# Mutating a helical minibinder against a bacterial ferredoxin

The target is the ferredoxin subunit of bacterial methanesulfonate monooxygenase: MSWTYLCDAADVAPNSLKLVDANDIRVVVANYGSGFRAIPPICPHMEEPLDESGVIANCVLTCTKHLWAWNLISLELLGETEKPLKTYELKEEDGKLLAFIAEELTYDFEEEDDMDDDFFSKS

The starting design is a minibinder of 63 residues: MSEKMYRIKLERMEWLMSELRIQIEEAESDPGTNEENLEYLKEKFERLTEMYYEFILKRLLSQ

A model of the two together, with the target as the first chain:
């Protein structure tokens, strides 16, 4: 598979984030005014939905839960941010936004690791 | 948290609030603005404002 349709460019207002479903894969489309990014739907810090908690200003995405932030042009980590933002390749054709999705991009959150069994007296 | 780090975080939230206020005002004055997008921006501003004042209160109570 190559390029997958996300949404029309006009569907995402400047400084807005839109959650879309691309062939059963959830993707957030960010319009930072001078361009777009396609990113996983959750913040790499915690499972916080970026379409709800994200704020875009001056090309910077800030997740307002803990103020982790990334420049959407350079992908530079800002402030106390410790993990990079993963992105899908994106292009615009005839007013449509497409992402190259080879596999769903995810973050590792160790809260779901079965190793917690040692913590609860179950070995 | 150090006083320096506290002030840095405070300034970042104030900056975001200022930027969101500008975005909301621009959206309100644009006749082509989608009402759903305007409400989306207002909800983000309200959420950030609540975090901001809670952050200030937490610091005051720790003194």
């Amino acid at each position: 598979m190559s390029w997958t349709y996300l949404c029309d460019a006009a569907d995402v207002a400047p400084n807005s984030l839109k959650l879309v479903d691309a062939n059963d894969i959830r993707v957030v489309v960010a319009n930072y005014g001078s361009g777009f990014r396609a990113i996983p739907p959750i913040c790499p810090h915690m499972e916080e939905p970026l379409d709800e908690s994200g704020v875009i200003a001056n090309c910077v995405l800030t997740c307002t839960k803990h103020l982790w932030a990334w420049n959407l042009i350079s992908l530079e980590l800002l402030g106390e941010t410790e993990k990079p933002l993963k992105t899908y390749e994106l292009k615009e054709e005839d007013g449509k936004l497409l992402a190259f999705i080879a596999e769903e991009l995810t973050y590792d959150f160790e809260e779901e690791d079965d190793m917690d069994d040692d913590f609860f007296s179950k070995s | 948290m150090s006083e320096k780090m506290y002030r840095i975080k405070l300034e970042r939230m104030e900056w975001l609030m200022s930027e969101l206020r500008i975005q909301i005002e621009e959206a309100e004055s644009d006749p082509g603005t989608n009402e759903e997008n305007l409400e989306y921006l207002k909800e983000k501003f309200e959420r950030l404002t609540e975090m901001y004042y809670e952050f200030i209160l937490k610091r005051l109570l720790s003194q």

All structures and binding effects described here are predicted by computation, not measured in a laboratory.

The site combines exposed hydrophobic side chains, accessible backbone groups and acidic residues. From the binder's first helix, M13, L16 and L20 rest on the target's L67, T62 and V55, respectively, while binder K9 forms a salt bridge with target E80. From the second helix, Y40 and K44 hydrogen-bond to the target backbone, and L48 and M51 lie against target T64. Each new design is made from the best one so far, called the baseline, and compared with it.

## L16F

The binding prediction for L16F is a large loss. The original leucine, in the first helix, sits against T62 on a target strand. With phenylalanine, the binder cannot be placed reliably, so there are no new contacts to interpret. A plausible inference is that the rigid aromatic ring needs more room than this spot offers. The starting design remains the baseline.

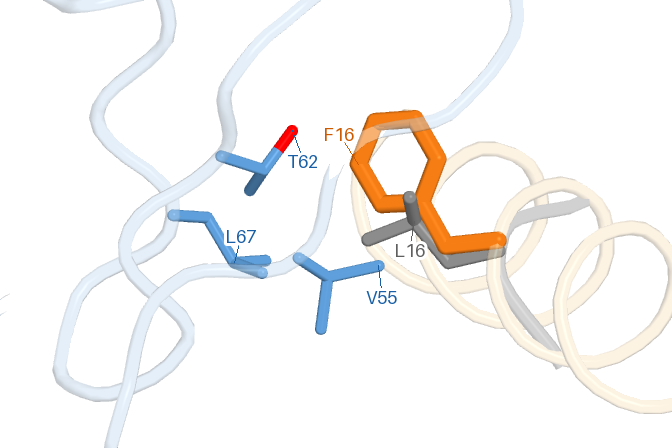
L16F laid onto the earlier design's pose, with the old side chain in gray, the new one in orange and target V55, T62 and L67 in blue. Only one of the repeated predictions is pictured each time, with dashes for its possible hydrogen bonds; only those that persist from model to model count as bonds in the text.

## Y40S and L48Y

If we introduce Y40S and L48Y, we can expect looser binding. Binder Y40 touches target S16 and hydrogen-bonds to the backbone of target L17 and D51, whereas the short serine keeps no lasting contact. The new tyrosine at 48 retains target T64 and adds L67, but binder K44 loses its bond to the target's E52 backbone. Either mutation could be responsible, and neither is kept.

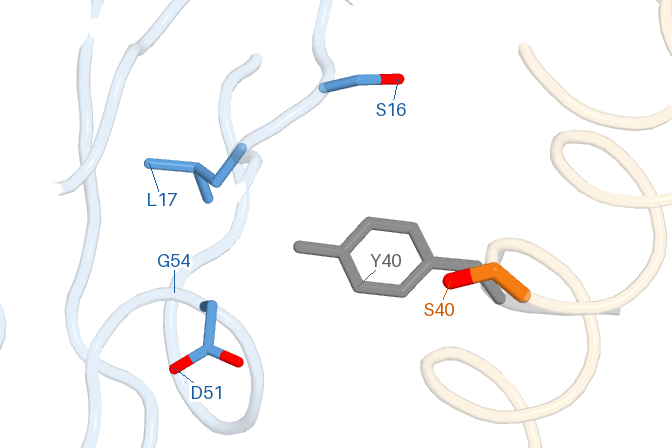
Y40S beside target S16, L17, D51 and G54.

## K9R

Introduced into the binder, K9R improves the predicted affinity. Lysine at this first-helix position offers only a salt bridge to target E80. Arginine preserves it, lies against target L67 and F119, and hydrogen-bonds to the F119 backbone. Its broad, flat guanidinium group probably suits a spot where charge and hydrophobic surface meet. Although binder M5 loses contact with target E80, K9R joins the baseline.

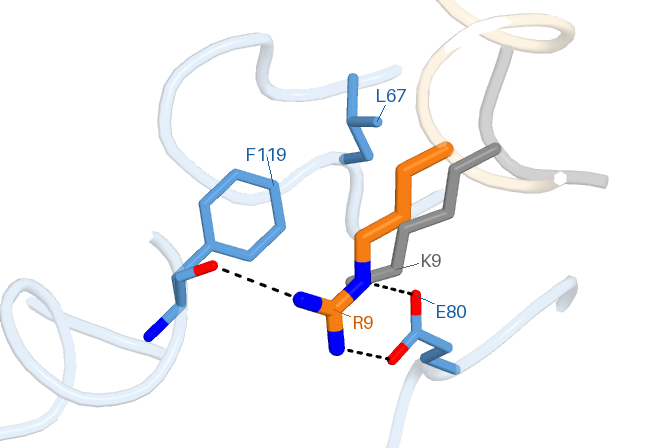
K9R with target L67, E80 and F119.

## R12K and R47V

With R12K and R47V, the modelled association seems to deteriorate. Lysine at binder position 12 still touches target L67 but lacks arginine's hydrogen bond to its backbone. In the second helix, valine gives up the bond from R47 to the target's E52 backbone. A new bond between binder E19 and target N58 apparently does not compensate. This design cannot separate the two mutations, and both are dropped.

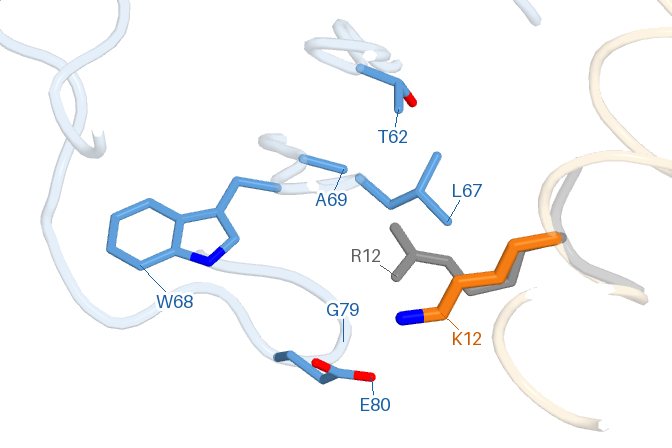
R12K among target T62, L67, A69 and E80.

## R12M

Under R12M, computed binding is much worse. Methionine maintains contact with target L67, but its side chain has no charge and cannot donate a hydrogen bond to the backbone there. With the acidic target E80 nearby, this position likely favors a positive, polar tip over hydrophobic contact alone. The baseline keeps R12.

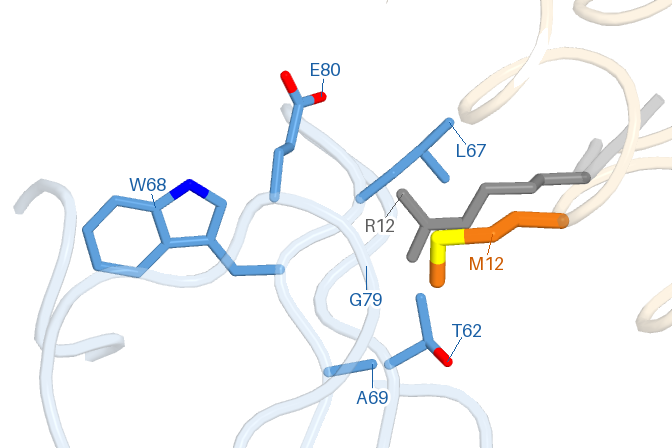
R12M near target L67, W68, G79 and E80.

## R9A

R9A makes predicted binding weaker. Alanine only grazes target L67, giving up arginine's salt bridge to target E80 and its contacts with F119. Trimming a side chain to a methyl group reveals what the rest contributes, and here both reach and charge appear useful. R9 stays.

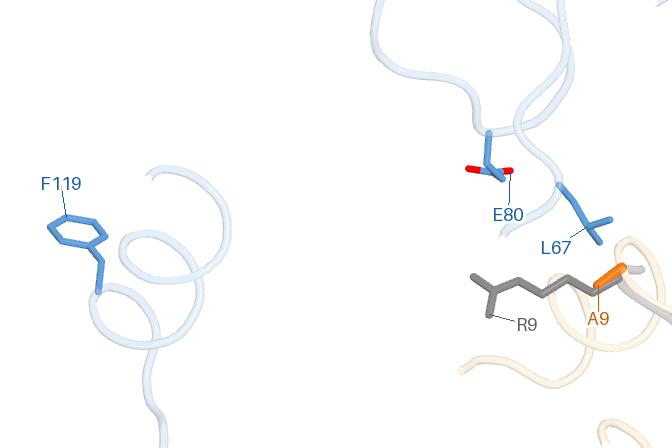
R9A alongside target L67, E80 and F119.

## R9M and E19V

The prediction for R9M with E19V is a large loss of binding. Methionine still meets target L67 but loses the interactions with target E80 and F119. Further along the first helix, valine touches target A57 as glutamate does. The missing salt bridge may hurt, as may valine's modest helix propensity, but their shares are unknown. The baseline is unchanged.

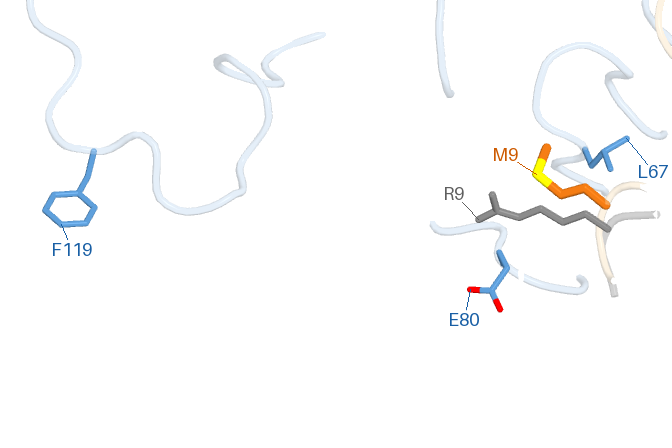
R9M with target L67, E80 and F119.

## N37H

If we introduce N37H, we can expect tighter binding. In the second helix, asparagine and histidine both touch target A13 and hydrogen-bond to target S16. Elsewhere, binder E19 gains a bond to target N58. The imidazole ring may fit this edge of the site more snugly, but the local contacts do not explain the gain. N37H is carried forward with K9R.

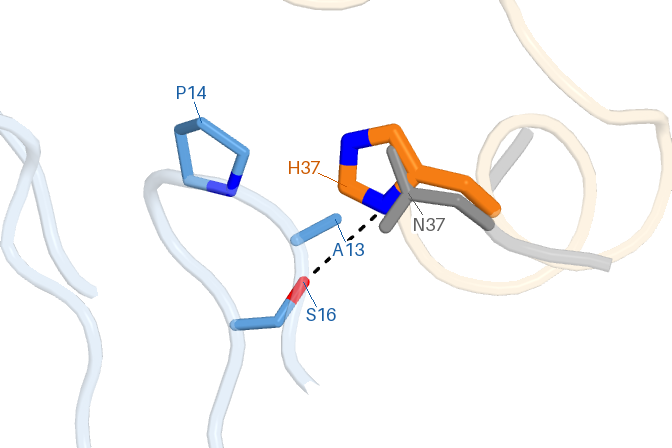
N37H next to target A13, P14 and S16.

## R12K

Introduced alone, R12K leaves the predicted affinity about the same. Lysine loses arginine's packing against target L67, but this time keeps the backbone hydrogen bond. Binder M1 and M51 also gain contacts with target S123 and F120, respectively. Set beside R12M, this suggests that a positively charged donor matters more than arginine's exact shape. With no clear gain, the baseline retains R12.

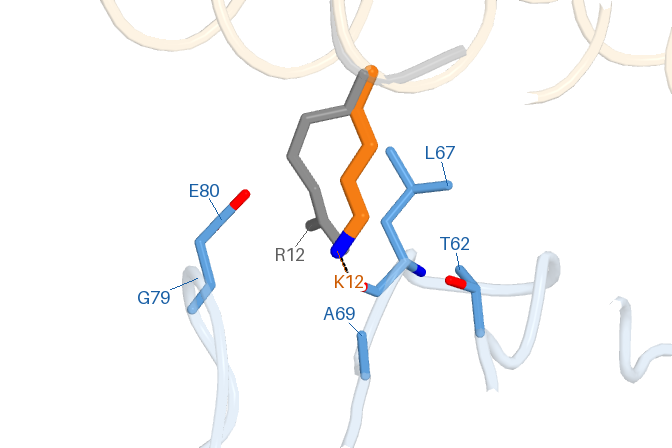
R12K with target T62, L67, G79 and E80.

## E19P

With E19P, the modelled association seems to deteriorate sharply. Proline keeps the contact with target A57 but loses the bond to target N58. Contacts shift along both helices, with binder R47 and L48 no longer resting on target E52 and T64. Proline lacks the backbone amide hydrogen that a helix relies on, so distortion of the first helix is a likely cause. The mutation is discarded.

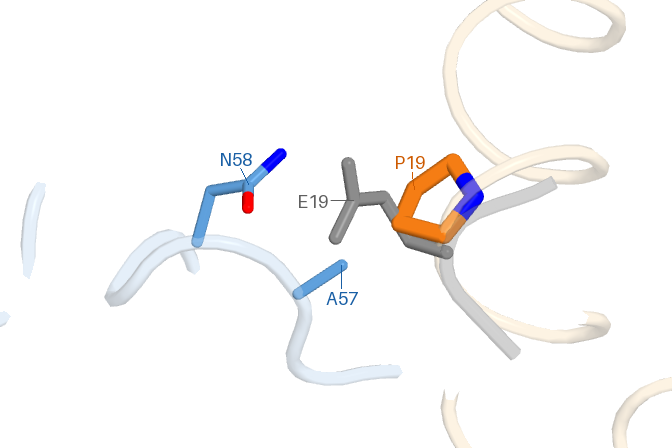
E19P beside target A57 and N58.

## E19I

Under E19I, computed binding is essentially unaffected. Isoleucine also touches target A57 and forfeits the bond to N58, so that bond appears dispensable. This supports a backbone explanation for the proline result. Because isoleucine branches like valine, it also cautions against blaming valine's shape for the earlier paired loss. E19 remains in the baseline.

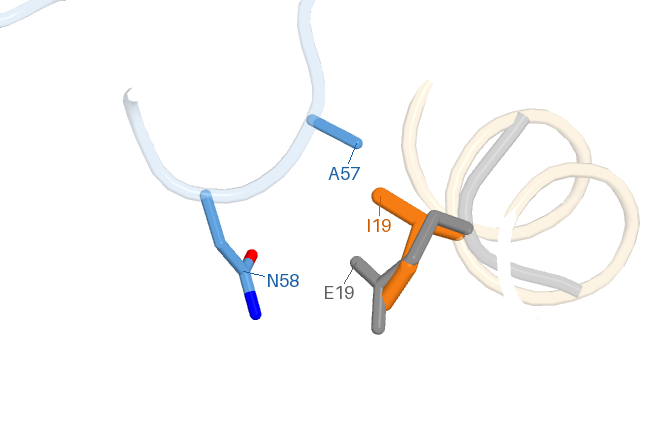
E19I with target A57 and N58.

## M13L and Q23N

Together, M13L and Q23N make little difference to predicted binding. Leucine takes over methionine's contact with target L67. Asparagine preserves glutamine's contact with target N15 and its bond to the target's I56 backbone, and adds a hydrogen bond to N15. Elsewhere, binder R12 lets go of target L67, while binder R9 and L16 gain contact with target F119 and V55. Such gains and losses may offset each other, and neither mutation is adopted.

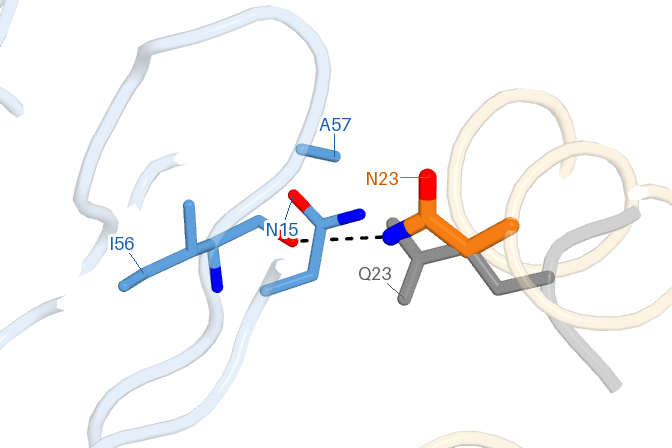
Q23N near target N15, I56 and A57.

## Y40A

The binding prediction for Y40A is no appreciable change. Alanine abandons tyrosine's contacts with target S16 and the L17 backbone, while binder L16 and M51 pick up target V55 and L67. A residue can thus look well connected and still be replaceable. The result casts suspicion on L48Y in the earlier pair, although serine and a different baseline prevent a firm conclusion. The baseline stands.

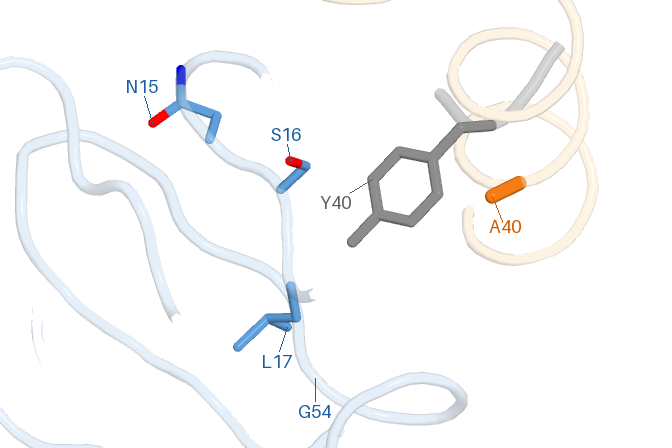
Y40A among target N15, S16, L17 and G54.

## L16Q

If we introduce L16Q, we can expect much looser binding. Leucine's contact with target T62 gives way to a complex with no dependable arrangement. Glutamine probably brings a polar amide into surroundings that cannot satisfy its hydrogen bonds. Together with L16F, this suggests that both size and hydrophobicity matter here. L16 is retained.

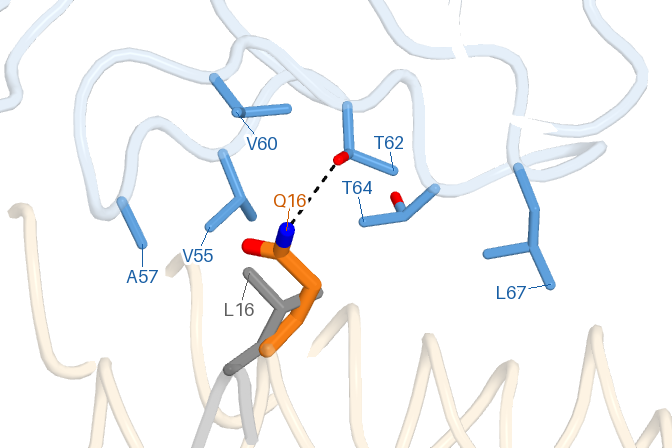
L16Q with target V55, V60, T62 and L67.

## R47V

Introduced alone, R47V compromises the predicted affinity. Arginine lies against E52 in a target helix and hydrogen-bonds to its backbone, whereas valine makes no stable contact. Binder L48 also loses target T64. A long, positive side chain seems suited to this acidic patch, and its removal could account for the earlier result with R12K and R47V. The baseline keeps R47.

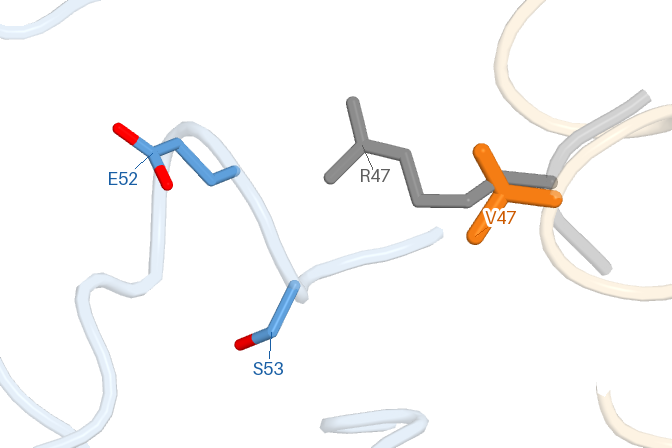
R47V beside target E52 and S53.

## W15Y and Y40E

With W15Y and Y40E, the modelled association seems to improve. In the first helix, tryptophan rests on target A57 and N58, whereas tyrosine hydrogen-bonds to N58. Glutamate at 40 loses the contacts with target S16 and L17, and binder E19, H37 and K44 also shed hydrogen bonds. Tyrosine's hydroxyl may suit the polar loop residue N58, but the contacts do not fully explain the gain, and neither mutation can take sole credit. Both enter the baseline.

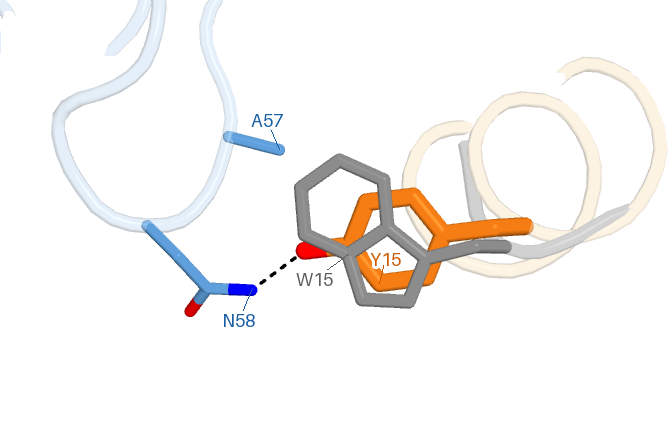
W15Y next to target A57 and N58.

## R9M and F55Y

Under R9M and F55Y, computed binding is worse. Methionine touches target H66 and L67 but loses arginine's salt bridge to target E80 and its contact with F120. In the second helix, F55 lies against target F119 and F120, while tyrosine holds neither, perhaps because its hydroxyl is costly to bury. Either change could contribute, and both are set aside.

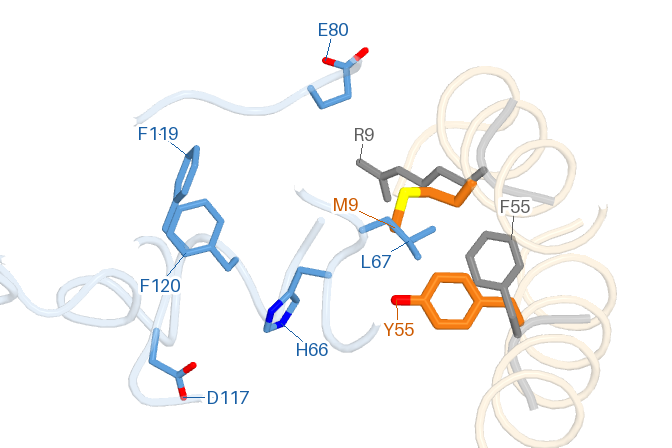
R9M and F55Y with target H66, L67, E80, F119 and F120.

## M13Y and L16Q

M13Y with L16Q makes predicted binding much weaker. The original side chains meet target L67 and T62, but the mutated binder has no reliable placement. L16Q alone produces a similar result, so we learn little about M13Y except that it offers no rescue. Neither is kept.

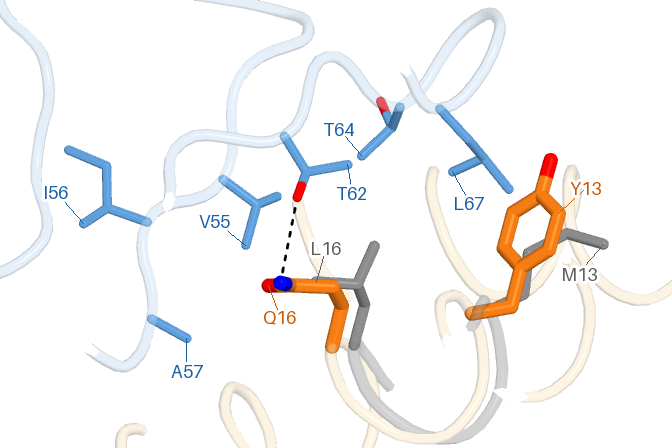
M13Y and L16Q among target V55, T62, T64 and L67.

## E19M

The binding prediction for E19M is essentially no change. Methionine touches target A57, just as glutamate does. As with isoleucine, the position appears not to need a negative charge. The baseline keeps E19.

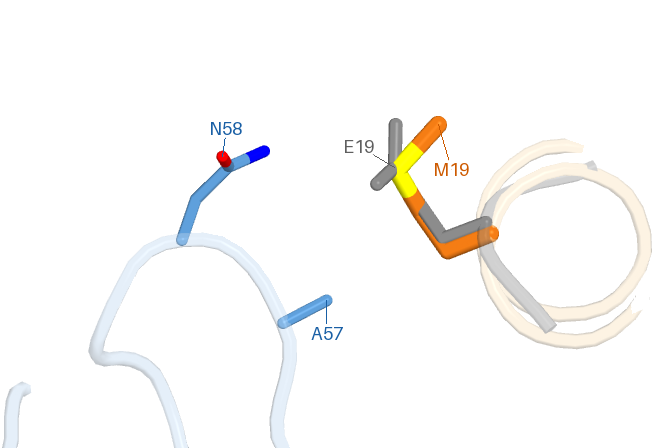
E19M alongside target A57 and N58.

## The final design and what the target favors

The best design carries K9R, W15Y, N37H and Y40E, and is predicted to bind far better than the starting design, with a confidently modelled interface.

Its sequence is: MSEKMYRIRLERMEYLMSELRIQIEEAESDPGTNEEHLEELKEKFERLTEMYYEFILKRLLSQ

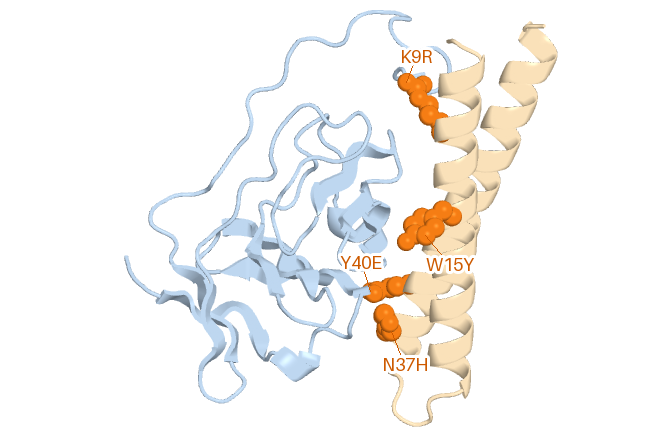
The final complex, with the target in pale blue, the binder in pale orange and side chains that differ from the start as orange spheres.

The predictions favor a hydrophobic center flanked by long, positive side chains. At the center, binder L16 meets target T62, with binder M13 and L20 covering target L67 and V55. Around it, the preferred binder residues are arginine at 9 for the salt bridge to target E80, arginine or lysine at 12 beside the target's L67 backbone, and arginine at 47 for the target's E52 backbone.

Histidine is favored at binder position 37, against target A13 and S16, while Y15 and E40 are supported only as a pair. Binder Q23 and K44 supply further bonds to the target backbone, and binder M51 and F55 cover target F119 and F120, although their individual contributions are untested.

Binder positions 19 and 40 allow more freedom, tolerating isoleucine or methionine at the former and alanine at the latter. The predictions argue against aromatic or polar replacements for L16, proline at 19 within the helix, and removal of the positive side chains at 9, 12 and 47.